Fitting a two-helix minibinder to MIX23

The helical face of the Sophophora protein MIX23 poses a problem of mixed chemistry. Methionine, valine and leucine side chains lie among lysines, acids and small hydroxyl groups, so a binder must cover nonpolar surface while accommodating polar neighbours. The starting design approaches this site with 64 residues folded into two helices.

Target sequence: MYREALKKMRDVDDKIIYALNALPTESFKGQVNSESTCRDLYAKLQESHLARQESIRSCITISASNLKKLREKRETQPDDVDTDNQFRAEQRKLRVLQAELNVEDIIKERSYKTFNERCRSYFHAGQ

Starting binder: MDEEFKKLVIKNLKQFIKNFEEIVRLLKKLAEEAGPSEEMKRSIKGILKIIEELRIIKEKIEKS

Modelled complex:
């Protein structure tokens, strides 16, 4: 379910990019309110991506702690099949979470590039 | 799914939904200021549909 939610969030990211690319360039130029709205949108996009990264890092921390406990148990009970299965399952979970974090970095970079191309042409805030 | 991980996921989904709702508000404001296109209207509608799908996932996790 969490991985399903992450996939849906990436669909939202794609649709935000598509919406930004659909903005008319001429009517957008020189509008003061549009500059303020672009700035607010940039801040909220950045906040959203940072919150997702922090969320995934928190999940990684829980998984790494569980993996450490399972490794210690596996070392003291090397013939316990249930412990070995739990260790390997947690190891896979951790690898998936680390991959999800890498994907989030790529999406963040792409989103910010598109924003700079579409909104920043109508204001210059030192970037 | 252990209870610690489940609680974290629920908390995170609440925050994500809130952030996306604000992004939709700002996109609608940009559309009003720039003159909305059918492409922008369609993108905003698609985002709203996904926000509702995320809310359903959160509720399923809360009840599990």
């Amino acid at each position: 379910m969490y991985r399903e939610a992450l996939k849906k969030m990436r669909d939202v990211d794609d649709k935000i990019i598509y919406a930004l690319n659909a903005l008319p360039t001429e009517s957008f130029k020189g509008q003061v309110n549009s500059e303020s709205t672009c700035r607010d949108l940039y801040a909220k996009l950045q906040e959203s991506h940072l919150a997702r990264q922090e969320s995934i890092r928190s999940c990684i921390t829980i998984s790494a702690s569980n993996l450490k406990k399972l490794r210690e148990k596996r070392e003291t009970q090397p013939d316990d099949v249930d412990t070995d299965n739990q260790f390997r399952a947690e190891q896979r979970k951790l690898r998936v979470l680390q991959a999800e974090l890498n994907v989030e970095d790529i999406i963040k970079e792409r989103s910010y590039k598109t924003f700079n191309e579409r909104c920043r042409s109508y204001f210059h805030a030192g970037q | 799914m252990d209870e610690e991980f489940k609680k974290l996921v629920i908390k995170n989904l609440k925050q994500f939904i809130k952030n996306f709702e604000e992004i939709v508000r700002l996109l609608k404001k940009l559309a009003e200021e720039a003159g909305p296109s059918e492409e922008m209207k369609r993108s905003i509608k698609g985002i709203l549909k996904i926000i509702e799908e995320l809310r359903i996932i959160k509720e399923k996790i809360e009840k599990s």

Nothing described here has been made or assayed, and all structures and binding effects are computed. Substitutions always refer to the binder, and each candidate is built on the running best and compared with it.

The first candidate, F5Y/Q15N/L26E/L54S, is a much poorer predicted binder. In helix 1, E26 replaces a leucine that lay against target D40, L41 and K44, putting an acid close to the like charge of D40. In helix 2, S54 only grazes target K8, where leucine covered A5, K8 and M9. Both changes plausibly hurt. Y5 stays on target C59, and position 15 remains out of contact.

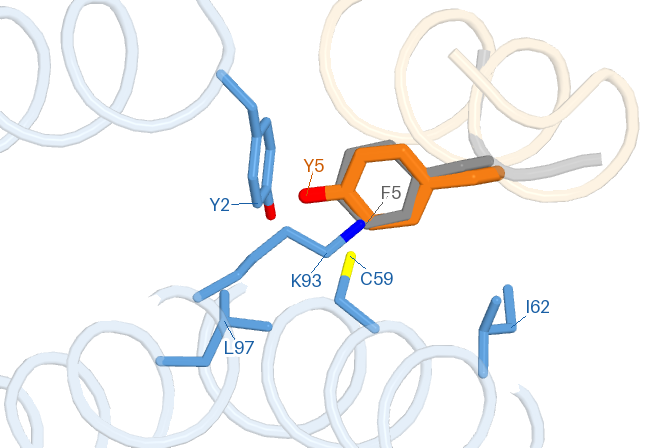
F5Y near target C59, I62 and K93, with the old side chain gray, the new one orange and target residues blue. Only one of the repeated predictions is pictured each time, with dashes for its possible hydrogen bonds; a bond that most other predictions lack is treated as absent in the text.

E4W/N12Q/L26Y is predicted to bind worse. Q12 loses the hydrogen bond that asparagine made to target S55, and Y26 exchanges target K44 for T37. W4, for all its bulk, finds only target I62, which glutamate already touched.

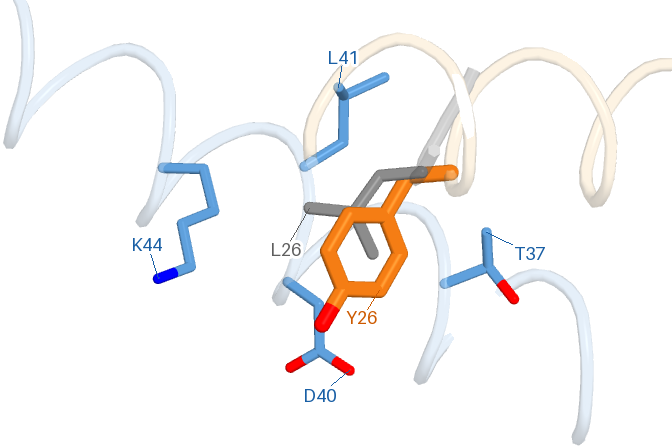
L26Y with target T37, D40, L41 and K44.

L26A/L30Q/I57M gives a far poorer predicted binder. A26 scarcely reaches target D40 and abandons L41 and K44, while polar Q30 keeps target L23 and T37 but loses F28. M57 preserves the contacts of isoleucine, so the likelier cause is the removal of leucines from successive turns of helix 1.

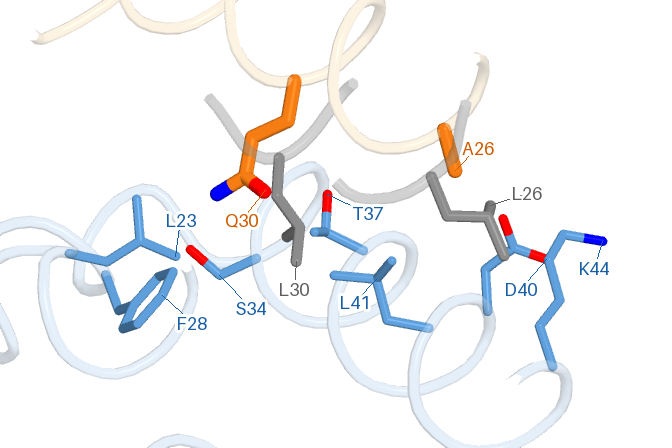
L26A and L30Q with target L23, F28, T37, D40, L41 and K44.

N19L/A34R/S43I is a better predicted binder. L19 adds target E47 to the existing contact with S48. At the end of helix 1, R34 leaves target S27 and F28 to lie along L23 and P24, hydrogen bonding to the P24 backbone. In helix 2, I43 spans target K15, Y18 and A19, where serine met only A19. Longer carbon-rich side chains probably cover more surface, though their shares cannot be separated. All three are carried into the new running best.

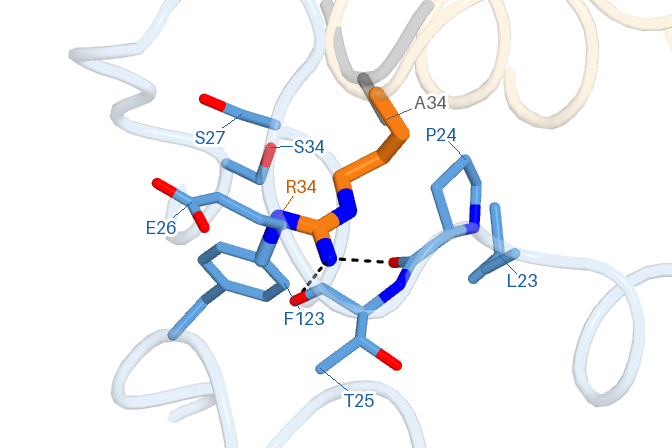
A34R with target L23, P24 and S27.

F20W/G46E/I47Y leaves predicted binding about the same. E46 forms a salt bridge with target K15, Y47 adds target I16, and W20 stays on target M9 and V12. Meanwhile binder I43 loses K15 and binder L54 loses M9, which may offset the gains. The running best stands.

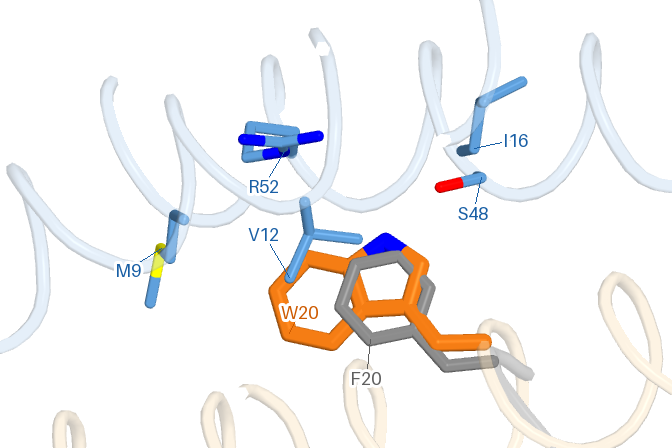
F20W with target M9, V12 and I16.

With L26I/L30A/E53L, the binder is predicted to bind much worse. I26 retains leucine's partners, but A30 loses target L23 and C38, keeping only T37. L53 still touches target K8 but cannot form glutamate's salt bridge. The lost packing and the lost charge pair may both contribute.

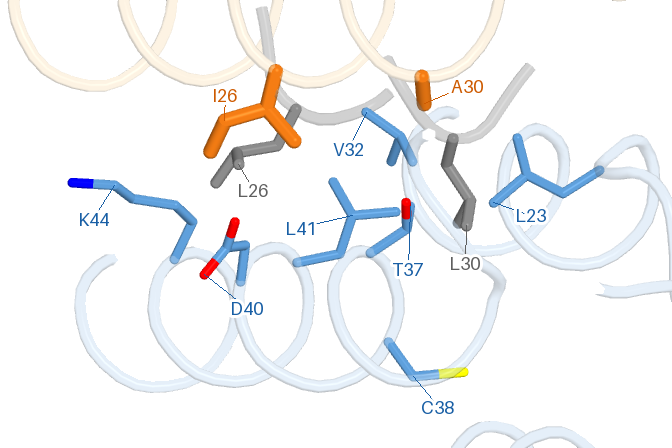
L26I and L30A with target L23, T37, C38, D40, L41 and K44.

Predicted binding is essentially unchanged by F20Y/L27V/G35A/I57M, which is not kept. The hydroxyl of Y20 adds a hydrogen bond to target R52 while its ring stays on M9 and V12. Against this, V27 loses target A19, M57 loses target M1, and A35, in the loop, has no stable partner.

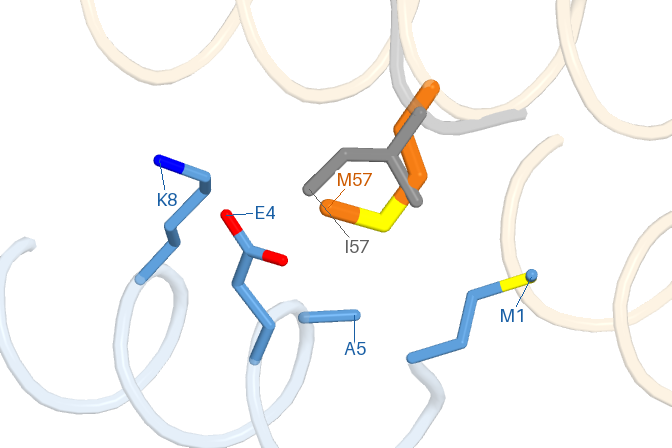
I57M with target M1, E4, A5 and K8.

I23V/M40L/I43M/I61T is a poorer predicted binder. M43 keeps isoleucine's contacts, but the other side chains recede: V23 loses target L41, L40 leaves target L23 and hardly meets A19, and T61 releases target M1. Small losses of nonpolar contact seem to accumulate.

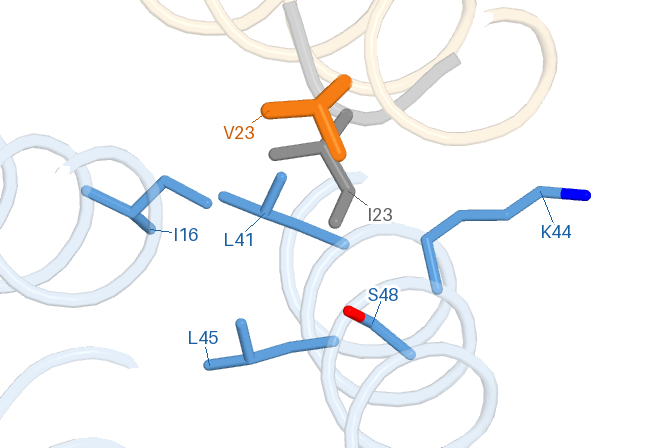
I23V with target I16, L41 and K44.

K14E/R34M/M40Y is predicted to bind worse. M34 still lies on target L23 and P24 but lacks arginine's bond to the backbone. Y40 gains a hydrogen bond to the backbone of target A19 while losing L23, possibly a poor exchange. Position 14 makes no lasting contact either way.

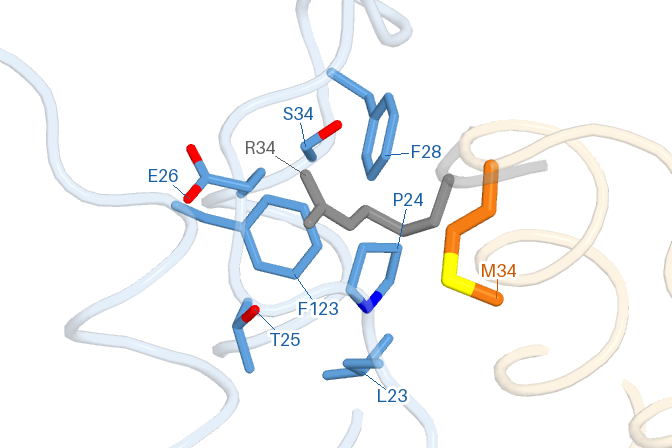
R34M with target L23, P24 and F28.

A much poorer predicted binder results from E33Q/R34F/L54R. Q33 loses glutamate's hydrogen bonds to target S34 and T37, and F34 trades target P24 for F28. R54 leaves target A5 and remains against K8, where a second positive charge may be unwelcome.

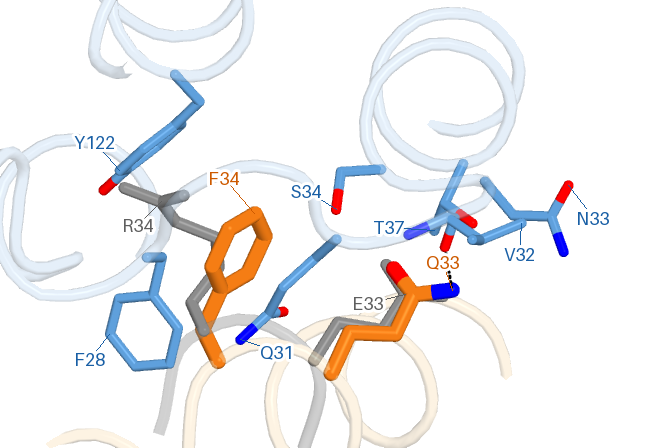
E33Q and R34F with target F28, N33, S34 and T37.

V9G/K29S/R34K/E39I is predicted to bind worse. G9 and S29 no longer reach target Y2 and T37, respectively, and glycine may also loosen helix 1. K34 bonds to the backbone of target S27 but leaves L23 and P24. The added contact of I39 with target Y18 apparently does not compensate.

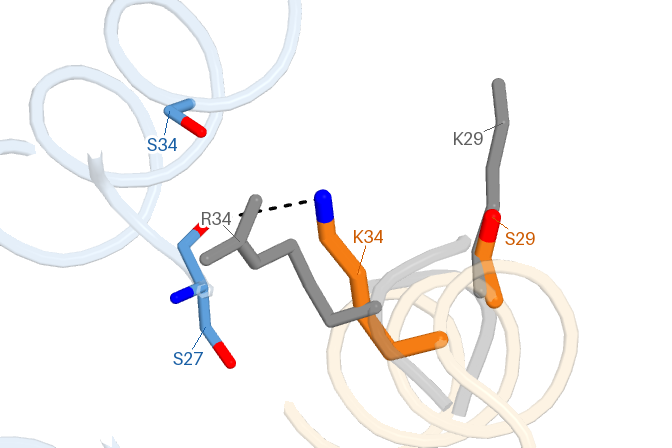
R34K and K29S with target S27 and S34, the old binder laid onto the new pose.

E4V/E33Y/R34I/I57V yields a poorer predicted binder. Y33 rests on target N33 without the bonds to S34 and T37, and I34 meets target L23, S27 and F28 but no longer bonds to P24. V4 only brushes target I62, and V57 retains just target M1. Hydrogen bonding and reach both diminish, and either could matter.

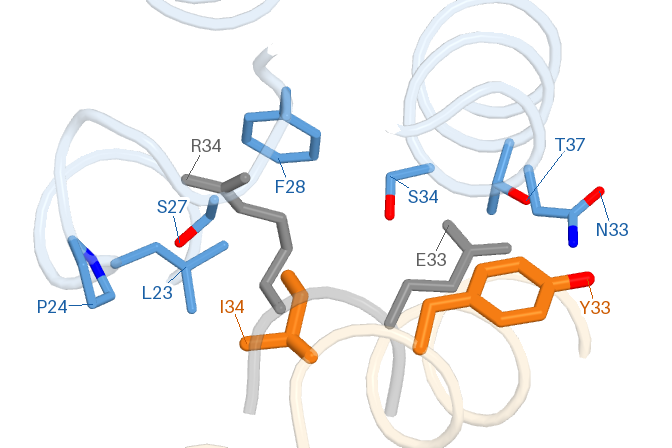
E33Y and R34I with target L23, P24, F28, N33, S34 and T37.

E33V/I47L/L54K is predicted to bind far worse. It cannot be placed reliably on the target, so its contacts offer no explanation. On chemical grounds, valine cannot reproduce the side-chain hydrogen bonds of binder E33, and K54 would bring a positive charge toward target K8.

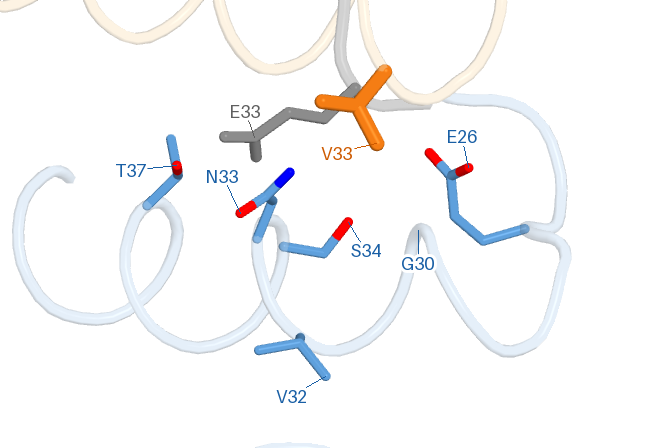
E33V with target V32, N33, S34 and T37.

E4S/F5Y/R34K/L54E is neither a better nor a poorer predicted binder, and is set aside. S4 stays on target I62, Y5 keeps target C59 and K93, and K34 exchanges target P24 for F28. E54 loses target M9 but holds A5 and K8. Position 54 can thus accept a charge, perhaps because an acid suits the neighbouring lysine, although no salt bridge appears.

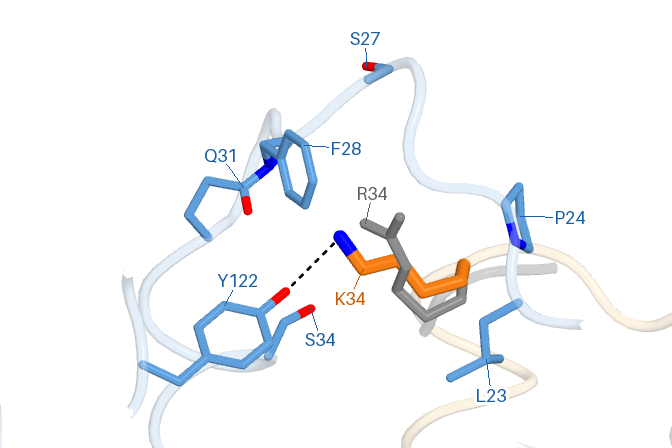
R34K with target L23, P24 and F28.

The candidate E4Q/L13V/L30A/I43L is predicted to bind worse. The binder shifts on the target: A30 loses target L23 and C38, and L43 moves from target Y18 and A19 to I16 and F28. Q4 keeps target I62, and V13 settles on target M9. Shortening position 30 is again a suspect, though the shift blurs attribution.

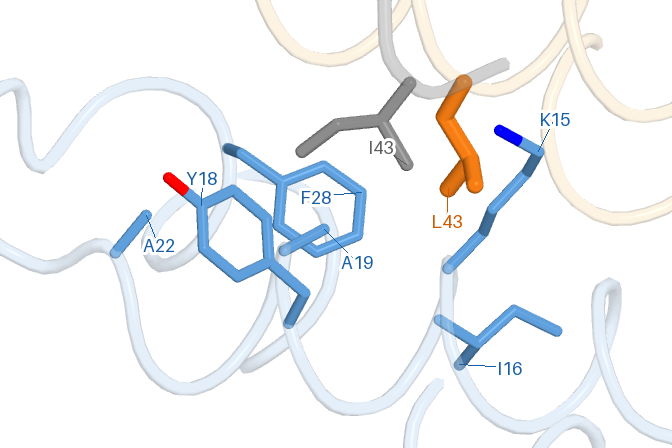
I43L with target K15, I16, Y18, A19 and F28.

L19F/E33R/I47V/I57L is a far poorer predicted binder. F19 spreads onto target K44 and A51, V47 keeps target V12 and K15, and L57 loses target E4 and K8. R33 merely skims the target loop, giving up the hydrogen bonds to S34 and T37, which is a plausible cause of the decline.

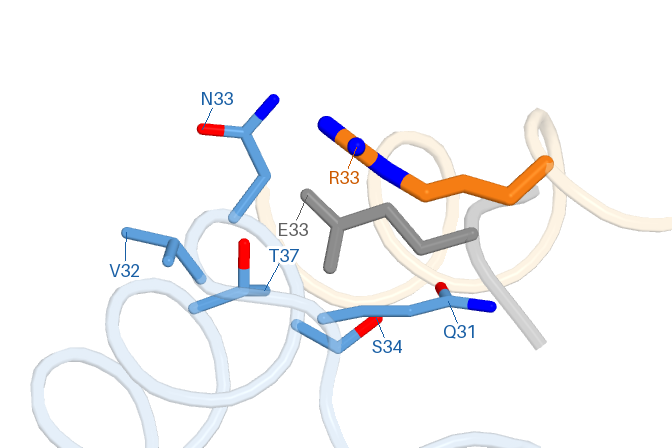
E33R with target Q31, N33, S34 and T37.

V9T/N12L/P36A/I57L is predicted to bind better. L12 gives up asparagine's hydrogen bond to target S55 but still touches it and now also reaches Y2 and M9, while neighbouring binder L13 settles against target A5 and M9. This wider nonpolar patch is the likeliest explanation, though it is not tested alone. T9 stays on target Y2, A36 has no partner, and L57 narrows to target E4 and A5. All four pass into the running best.

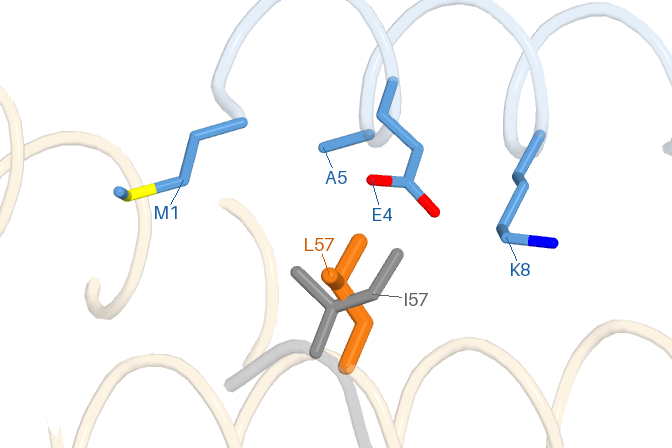
I57L with target M1, E4, A5 and K8.

E4K/E33Q/L54M makes no appreciable difference to predicted binding and is not retained. K4 keeps target I62 despite approaching the like charge of K69, and M54 preserves leucine's hold on target K8 and M9. This time Q33 keeps a hydrogen bond to target T37, suggesting that the bond matters more than the negative charge.

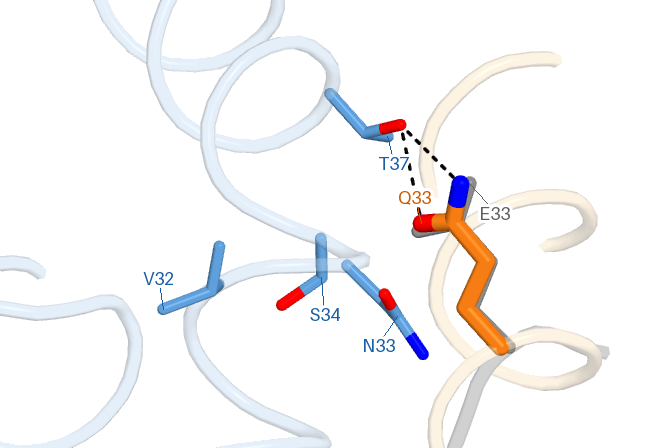
E33Q with target N33, S34 and T37.

L8F/T9Q/G35L/I47Y is a much poorer predicted binder. No dependable arrangement of the complex emerges, so the cause is uncertain. Y47 was tolerated earlier in other company. F8 might crowd target S58 and C59, where leucine fitted, or L35 might strain a loop that used glycine's flexibility.

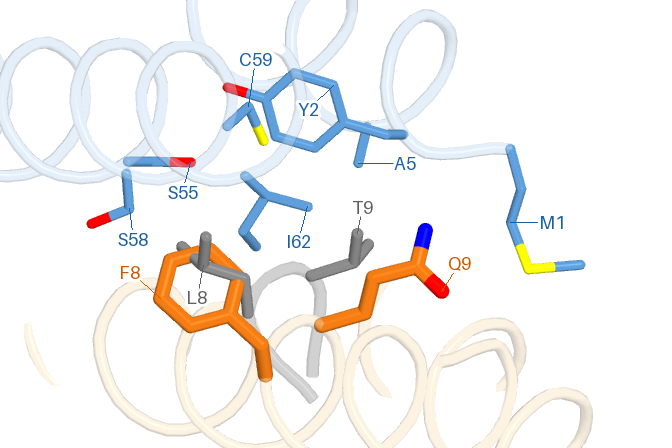
L8F and T9Q with target Y2, S55, S58 and C59.

The best design overall therefore combines N19L/A34R/S43I with V9T/N12L/P36A/I57L. It is a far better predicted binder than the start, with a confidently modelled interface.

Final binder: MDEEFKKLTIKLLKQFIKLFEEIVRLLKKLAEERGASEEMKRIIKGILKIIEELRILKEKIEKS

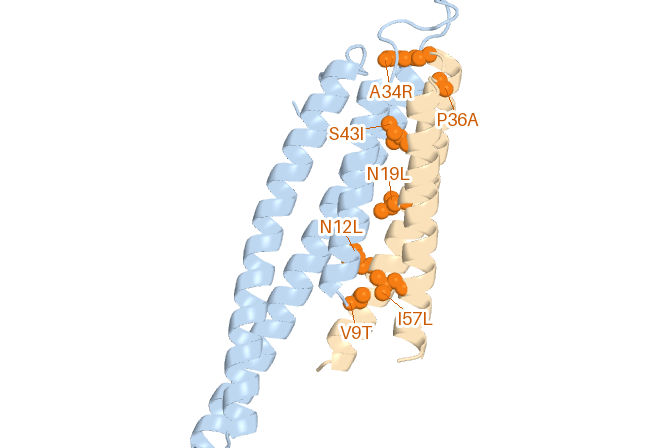
The whole final complex, with the target pale blue, the binder pale orange and side chains that differ from the start as orange spheres.

Bearing in mind that substitutions are only ever compared in groups, the predictions favor a long nonpolar face with a few well-placed polar groups. Binder L12, F16 and an aromatic residue at 20 surround target M9, while L19 covers target E47 and S48. Further along, I23, L26 and L30 cover the surface around target L41 and L23, and every replacement at 26 or 30 accompanies poorer predicted binding. Helix 2 contributes M40 and I43 around target A19, with I47 and I50 over target V12 and K15.

Among the polar positions, the predictions favor a hydrogen-bonding partner for target T37 at binder 33, either glutamate or glutamine, and a long side chain at 34, preferably arginine, along target L23 and P24. Binder E53 pairs with target K8, and position 54 beside it accepts leucine, methionine or glutamate. The changes to avoid are shortening the nonpolar side chains at 23, 26 and 30, setting an acid against target D40, forfeiting the bond to target T37, and placing serine or a positive charge at binder 54.